Target, a bacterial methylated-DNA–protein-cysteine methyltransferase: MTVIRYAYFTHRTGPRGTWEAAVRRTGDDEALVGLGLLPPGVDPMNEDSPSPLTEKLFKELAEYLDGHRTEFDIPLAPEGTEFRRAVWDVLRRIPYGETRSYKEVALALGDPNAARAVGGACNRNPILVLVPCHRVIGASGDLTGFALGLDVKTSLLELEAAHRPEP

Starting minibinder: MSRDRDRDRRYRARRIYLDPEGNVIGRSPSREFSESELPEILSEELNYFLKFGSSGNPYRYYIVLELLDDE

Folding the sequences together gives this model.
Amino acid sequence: MTVIRYAYFTHRTGPRGTWEAAVRRTGDDEALVGLGLLPPGVDPMNEDSPSPLTEKLFKELAEYLDGHRTEFDIPLAPEGTEFRRAVWDVLRRIPYGETRSYKEVALALGDPNAARAVGGACNRNPILVLVPCHRVIGASGDLTGFALGLDVKTSLLELEAAHRPEP
Amino acid sequence: MSRDRDRDRRYRARRIYLDPEGNVIGRSPSREFSESELPEILSEELNYFLKFGSSGNPYRYYIVLELLDDE
């Protein structure tokens, strides 16, 4: 039996709003299955049910939003088709402060003709930030798509550009 | 055989929040659920919609509801 629990976090820096995490629990096992952002002033739908995993997640998320963390140590279980999960795995390998085009992601999957389908998978990303769809941009540098909304995407890219680790 | 009729189709839903100009400014985590859970999920969404409409915030939202394939 899988139980989904939700937890909430607000932080001073980064995109405005309240982060909403969804954790799948099966016995003692926990994995993050969702992370979204509620706009300022929007009430959450679900009851706040913190866990050790969400406490760790929100500590790491706070560090990331403050520009002090570039990688996360959180077990993820994004649900989706085999293709979508493969896209999200490629996204997770894009380094902090770097970007890729949709075509470059398609090439990394081994299917150079899949750029449109990659865009669809980015739009369906269930775990914002930790699956870094914000790091995928148009070939000319355009910020397009529904994955995070342009304001959030811009905010995350600016954060990462400002805090890129030195070589 | 009734096994195929008993197998629930799967759905995924998420909310997409918009500012007054129609720009996306937030989104909920996706939720996956079975067809047998759909009436309860829709009831919860209706209650949320009514609460959202009375909150005085300037935002709108829509729900993306997706039927998932078996594959």

The site on the target combined an exposed strand edge at Leu37, a largely nonpolar stretch from Leu38 to Met45, and a charged region containing Glu79, Arg84 and Arg124. The binder met it with four strands and a helix, its second strand pairing with the target's backbone at Leu37. At each step, a mutated binder was compared with the parent sequence, the best design up to that point. All structures and effects came from computational prediction, not from measurement.

## Step 1: Position 15

Changing Arg15 to Ile gave a variant predicted to bind worse. In the binder's first strand, arginine had rested against the target's Met45; with isoleucine, no reliable complex was obtained. The shorter, branched side chain may have lacked the reach of arginine's long aliphatic stem. The mutation was discarded.

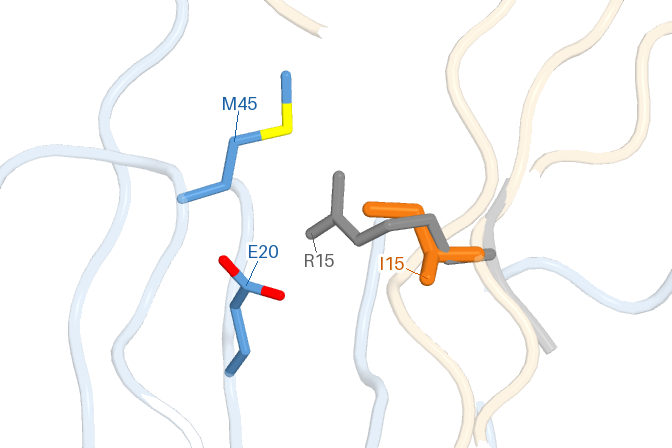
Arg15 to Ile near target Glu20 and Met45, with the old side chain in gray, the new one in orange and target residues in blue. The close-ups each come from a single predicted structure, whose polar contacts are dashed; some don't hold up in repeat predictions, and the text doesn't count them.

## Step 2: Positions 1 and 27

Met1 to Pro and Arg27 to Val were together predicted to improve binding, and both were kept. Neither residue at position 1 touched the target consistently. In the second strand, Val27 gave up arginine's hydrogen bonds to the target backbone at Asn123, Asn125, Phe146 and Ala147, but preserved the pairing with Leu37 and packed against Leu148. A compact, strand-favoring hydrophobe plausibly suited this spot, although its effect was not isolated.

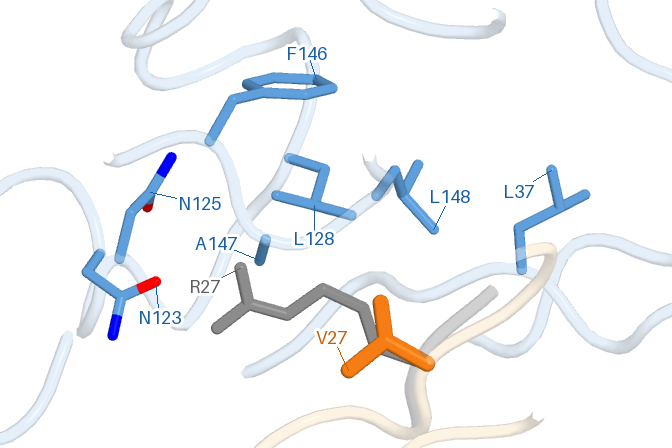
Arg27 to Val among target Leu37, Asn123, Asn125, Phe146, Ala147 and Leu148.

## Step 3: Positions 48 and 66

With Tyr48 to Asn and Glu66 to Ala, predicted binding became far weaker, and the parent sequence was retained. No dependable binding mode emerged. From the binder's helix, Tyr48 had lain against target Met45 and hydrogen-bonded to the backbone of Asp43, while Glu66, in the fourth strand, had formed a salt bridge with target Arg124. Either loss could have been responsible.

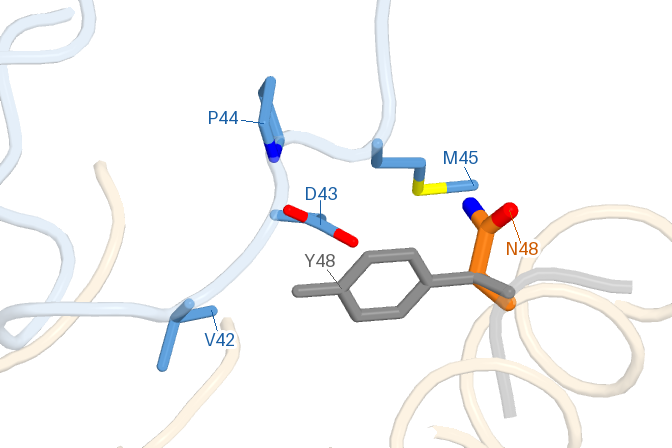
Tyr48 to Asn, overlaid on the parent's pose beside target Val42, Asp43, Pro44 and Met45.

## Step 4: Position 17

The Tyr17 to Gln variant was predicted to bind much worse and was dropped. The first-strand tyrosine had covered the target's Leu38, Pro39 and Val42, and without it the binder could not be placed with confidence. A flexible, polar amide was probably a poor substitute for a broad ring on this hydrophobic patch.

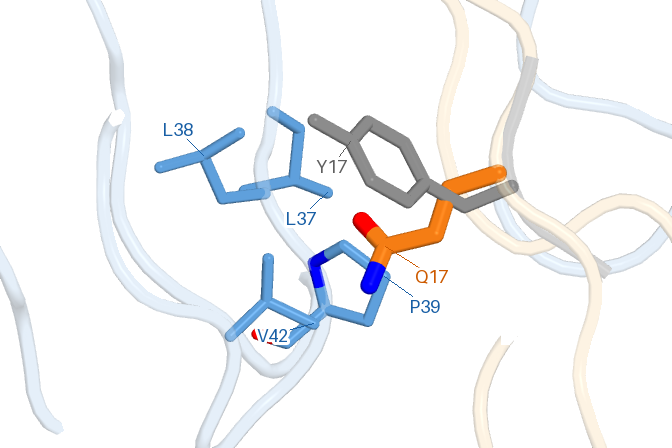
Tyr17 to Gln, overlaid on the parent's pose beside target Leu38, Pro39 and Val42.

## Step 5: Position 64

Replacing Val64 with Glu produced a design predicted to bind much more tightly, which became the parent sequence. Valine, in the fourth strand, had made no stable contact, whereas glutamate formed a salt bridge with target Arg124. The binder's Arg14 also gained a hydrogen bond to target Asn123 and lay near Arg124, so the new carboxylate may have helped offset two neighboring positive charges.

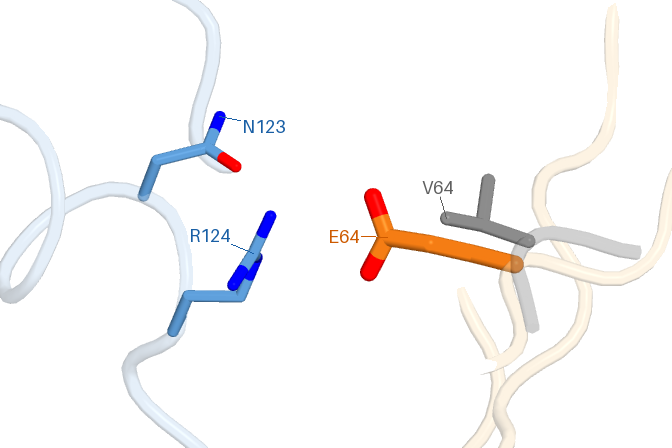
Val64 to Glu beside target Asn123 and Arg124.

## Step 6: Position 29

Pro29 to Ala left predicted binding essentially unchanged and was not adopted. In this binder loop, proline had touched the target's Glu20, Ala22 and Gly34. Alanine lost the Ala22 contact but made a backbone hydrogen bond to Glu20, something proline, lacking an amide hydrogen, cannot donate. The gain and loss may have canceled.

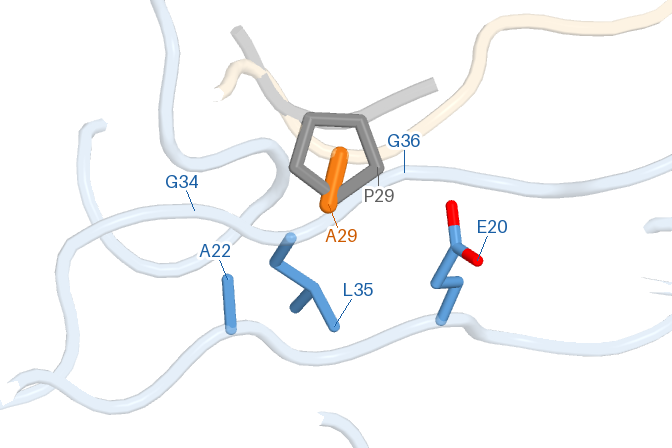
Pro29 to Ala against target Glu20, Ala22 and Gly34.

## Step 7: Position 32

The Glu32 to Arg variant was predicted to bind about as well as the parent sequence, which stayed in place. This third-strand mutation turned a like-charge approach to target Glu79 into a salt bridge. However, the binder's Arg14 lost a hydrogen bond to target Asn123, and its Glu45 left target Met45, perhaps offsetting the benefit.

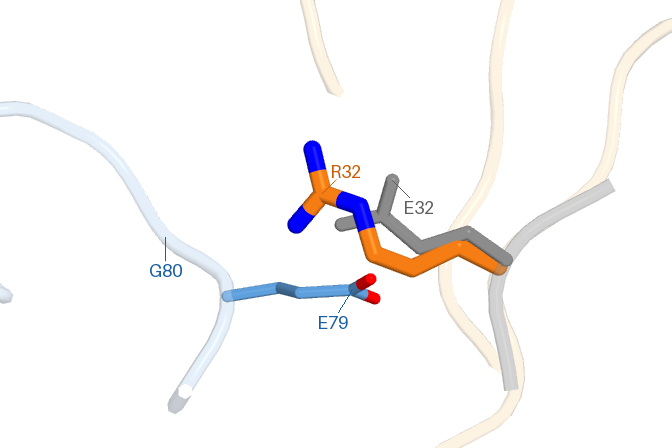
Glu32 to Arg beside target Glu79 and Gly80.

## Step 8: Position 29

Mutating Pro29 to Asp gave a binder predicted to bind far more weakly, and it was set aside. No convincing complex formed. Since alanine had been tolerated, losing the proline ring was an unlikely cause. More probably, a carboxylate fitted badly against the target's acidic Glu20 and the small, uncharged Ala22 and Gly34.

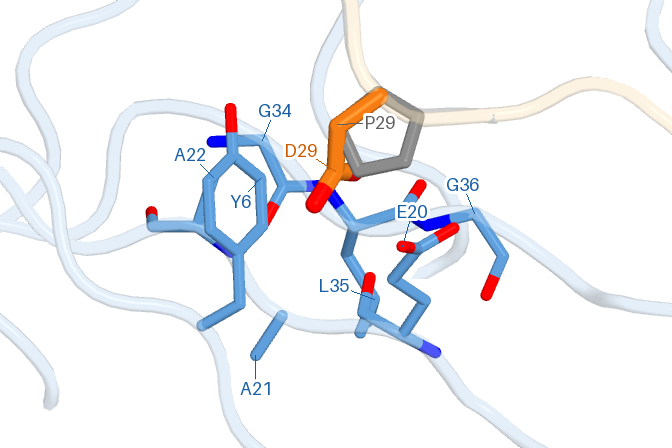
Pro29 to Asp, overlaid on the parent's pose near target Glu20, Ala22 and Gly34.

## Step 9: Position 66

Glu66 to Tyr was predicted to weaken binding and was not retained. In the parent sequence, this glutamate formed salt bridges with both Arg84 and Arg124 of the target. Tyrosine merely leaned on Arg124, suggesting that aromatic packing could not replace charge pairing here.

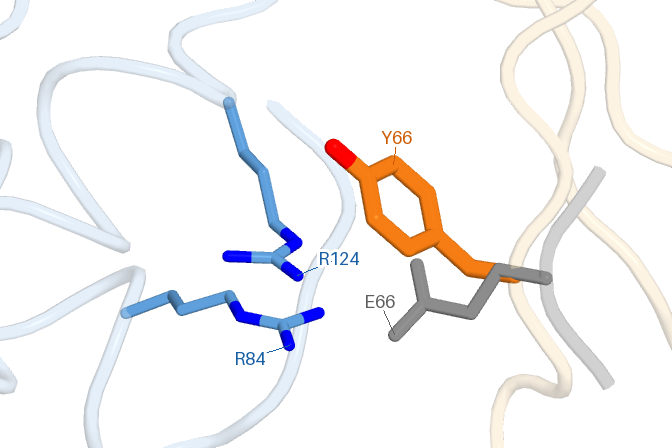
Glu66 to Tyr facing target Arg84 and Arg124.

## Step 10: Positions 25 and 32

Combining Ile25 to Trp with Glu32 to Leu made no appreciable difference to predicted binding, so neither was kept. In the second strand, tryptophan extended isoleucine's contact with target Pro39 to Arg16 and Pro40. Leucine still touched target Glu79, without the charge repulsion. These apparently favorable contacts did not explain the flat result.

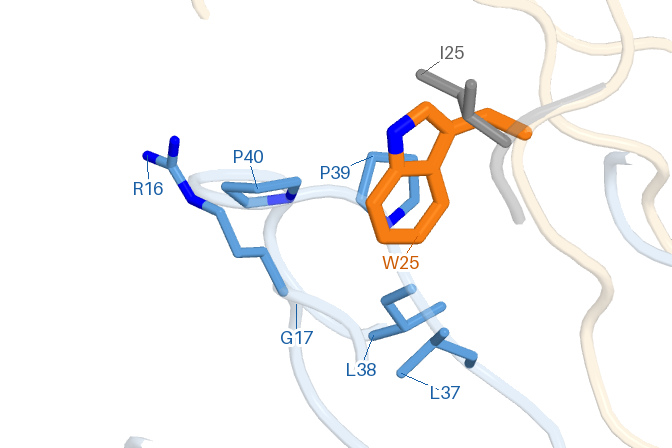
Ile25 to Trp over target Arg16, Pro39 and Pro40.

## Step 11: Position 66

With Glu66 changed to Arg, the design was predicted to bind worse, and the parent sequence stood. Both of glutamate's salt bridges vanished, and a positive charge now lay against target Arg124. A new salt bridge from the binder's Glu71 to target Arg84 apparently did not compensate. As with tyrosine, the missing negative charge was the likely cause.

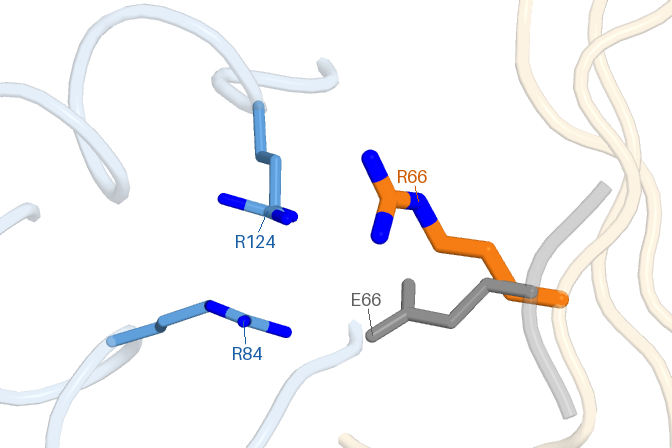
Glu66 to Arg facing target Arg84 and Arg124.

## Step 12: Positions 59 and 66

Tyr59 to Ser, paired with Glu66 to Gln, was predicted to bind much more weakly and was rejected. From a binder loop, Tyr59 had packed against target Pro39 and Val42, which serine no longer reached. Glutamine replaced two salt bridges with a hydrogen bond to target Arg124. Both parts of the interface were thinned, so the cost could not be assigned to either.

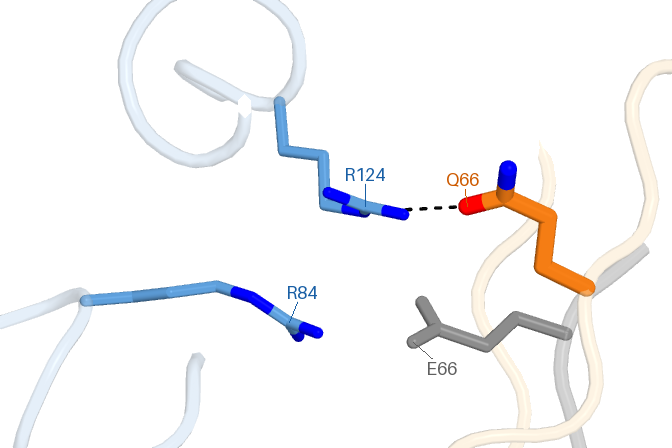
Glu66 to Gln near target Arg84 and Arg124.

## Step 13: Position 64

The Glu64 to Ile variant was predicted to bind far worse and went no further. Like the original valine, isoleucine made no lasting contact with the target. The salt bridge to target Arg124 disappeared, as did the hydrogen bonds from the binder's Arg14 to target Asn123. This supported the inference that the carboxylate underlay the earlier gain.

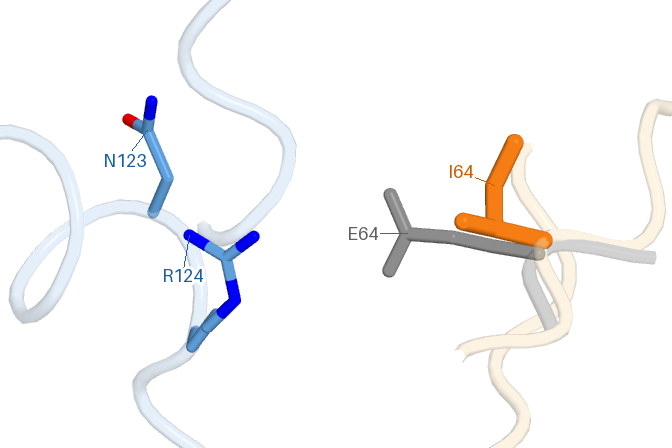
Glu64 to Ile beside target Asn123 and Arg124.

## Step 14: Positions 24 and 59

After Val24 to Ile and Tyr59 to Met, predicted binding was about the same, and the parent sequence was left unchanged. Both loop positions kept their target partners: Leu148 for Ile24, and Pro39 and Val42 for Met59. Position 59 therefore seemed not to require an aromatic ring, provided a nonpolar side chain covered the patch.

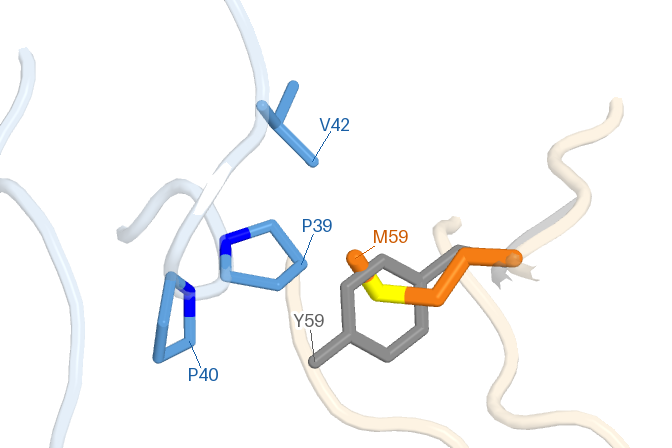
Tyr59 to Met against target Pro39 and Val42.

## Step 15: Positions 14 and 24

A variant carrying Arg14 to Gln and Val24 to Pro was predicted to bind much worse and was abandoned. In the first strand, Gln14 lost the hydrogen bonds to target Asn123 and only grazed Arg124 and Pro126. Pro24 left target Leu148 and just brushed Phe146. The whole binder shifted, separating its Arg15 from target Met45 and its Tyr17 from target Leu38. Either mutation could have caused the movement.

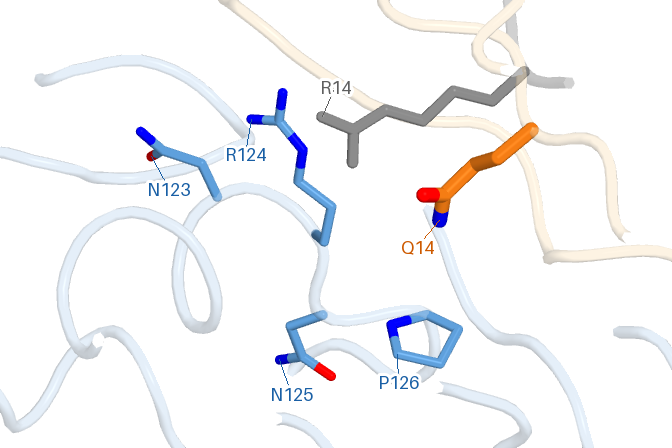
Arg14 to Gln near target Asn123, Arg124 and Pro126.

## Step 16: Positions 14 and 45

Arg14 to Gln, this time with Glu45 to Gln, was predicted to bind on a par with the parent sequence and was not taken up. Gln14 made no consistent target contact, while the binder's helical Gln45 still rested on target Met45. Arg14's hydrogen bonds thus looked dispensable, pointing to Pro24 as the likelier problem in step 15, perhaps through its restricted backbone.

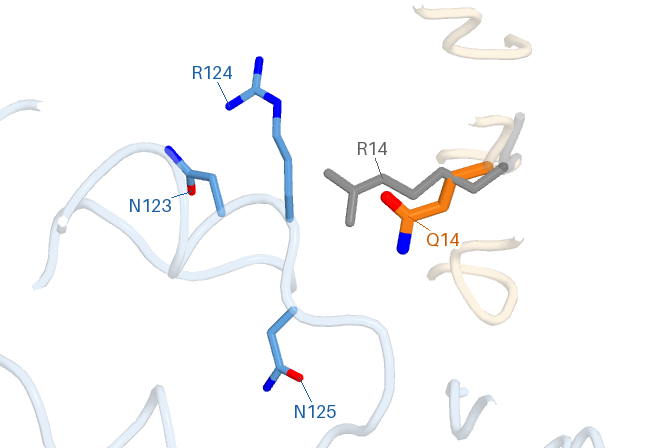
Arg14 to Gln beside target Asn123, Arg124 and Asn125.

## Step 17: Positions 45 and 59

Together, Glu45 to Arg and Tyr59 to Trp were predicted to weaken binding greatly, and both were discarded. The binder's Arg45 lost contact with target Met45, and Trp59 touched target Val42 but no longer Pro39. Larger side chains thus covered less of the nonpolar stretch, possibly because they fitted poorly, though their separate effects were unknown.

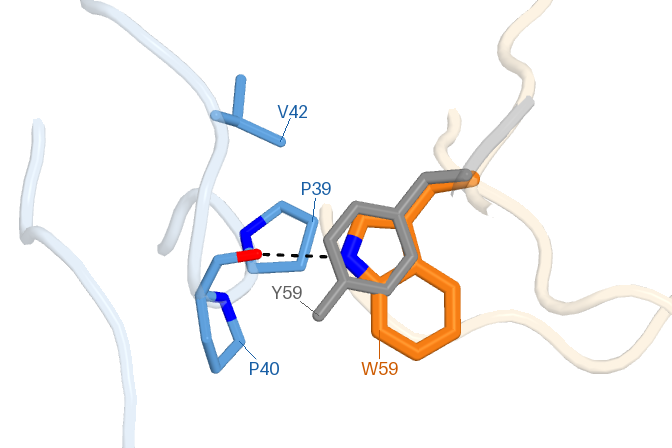
Tyr59 to Trp near target Pro39 and Val42.

## Step 18: Positions 27 and 64

Val27 to Gln with Glu64 to Val gave a design predicted to bind far more weakly, so the parent sequence remained. Gln27 kept the backbone pairing with target Leu37 but lost the packing on Leu148, and Val64 removed the salt bridge to target Arg124. Reversing step 5 could alone have accounted for a large loss, leaving glutamine's contribution uncertain.

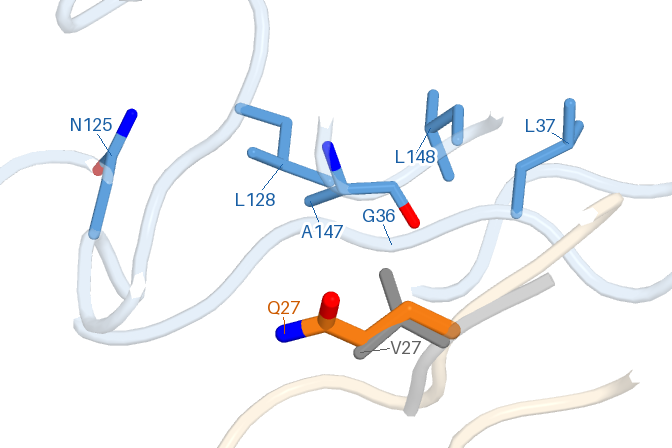
Val27 to Gln near target Leu37, Ala147 and Leu148.

## Step 19: Positions 29 and 32

With Pro29 to Ala and Glu32 to Ser, the binder was predicted to bind more tightly, and both mutations were kept. Ala29 again made a backbone hydrogen bond to target Glu20. Ser32 replaced the repulsion from target Glu79 with a hydrogen bond, and the binder's Arg10 gained a salt bridge to that same glutamate. Alanine alone had been neutral, implicating serine or the combination. Relief of repulsion was probably not sufficient, since Arg32 and Leu32 had brought no gain.

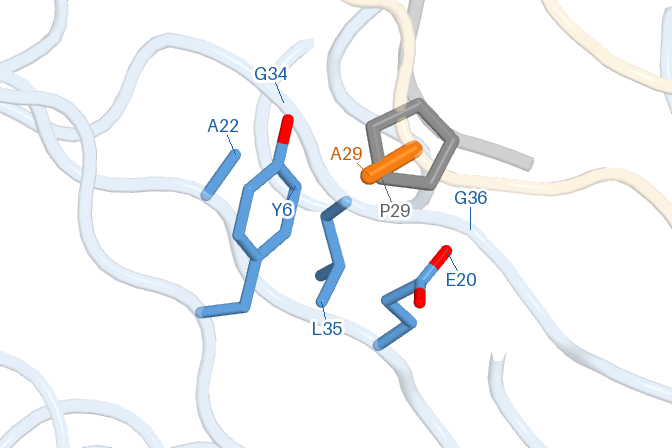
Pro29 to Ala against target Glu20 and Gly34.

## The resulting design

The best design overall was that of step 19: PSRDRDRDRRYRARRIYLDPEGNVIGVSASRSFSESELPEILSEELNYFLKFGSSGNPYRYYIELELLDDE

It carried Met1 to Pro, Arg27 to Val, Pro29 to Ala, Glu32 to Ser and Val64 to Glu. Its interface was modelled with confidence, and it was predicted to bind far better than the starting sequence.

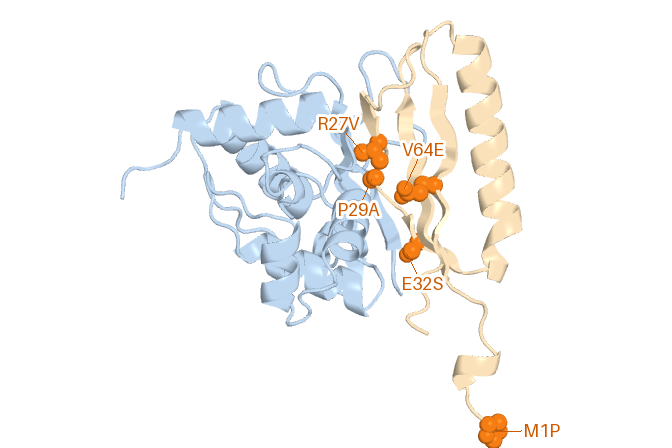
The final complex, with the target in pale blue, the binder in pale orange and side chains that differ from the start as orange spheres.

The predictions favored acidic residues at binder positions 64 and 66, facing the target's Arg124 and Arg84. Every variant that lost either acid fared worse, although the final model retained only the Glu66 salt bridge to Arg84.

They also favored close nonpolar cover of the target's Leu38 to Met45 stretch, with Tyr17 over Leu38, Pro39 and Val42, tyrosine or methionine at binder position 59, and Arg15 and Tyr48 against target Met45. Near the strand pairing at target Leu37, the preferred binder had compact hydrophobes at positions 24 and 27 touching target Leu148. Small, uncharged residues at binder positions 29 and 32 together suited target Glu20 and Glu79.

The clearest changes to avoid in the binder were removal of either acid, glutamine at position 17, aspartate at 29 and isoleucine at 15. Proline at 24, arginine at 45, asparagine at 48, and serine or tryptophan at 59 were also suspect, but were tested only alongside other mutations.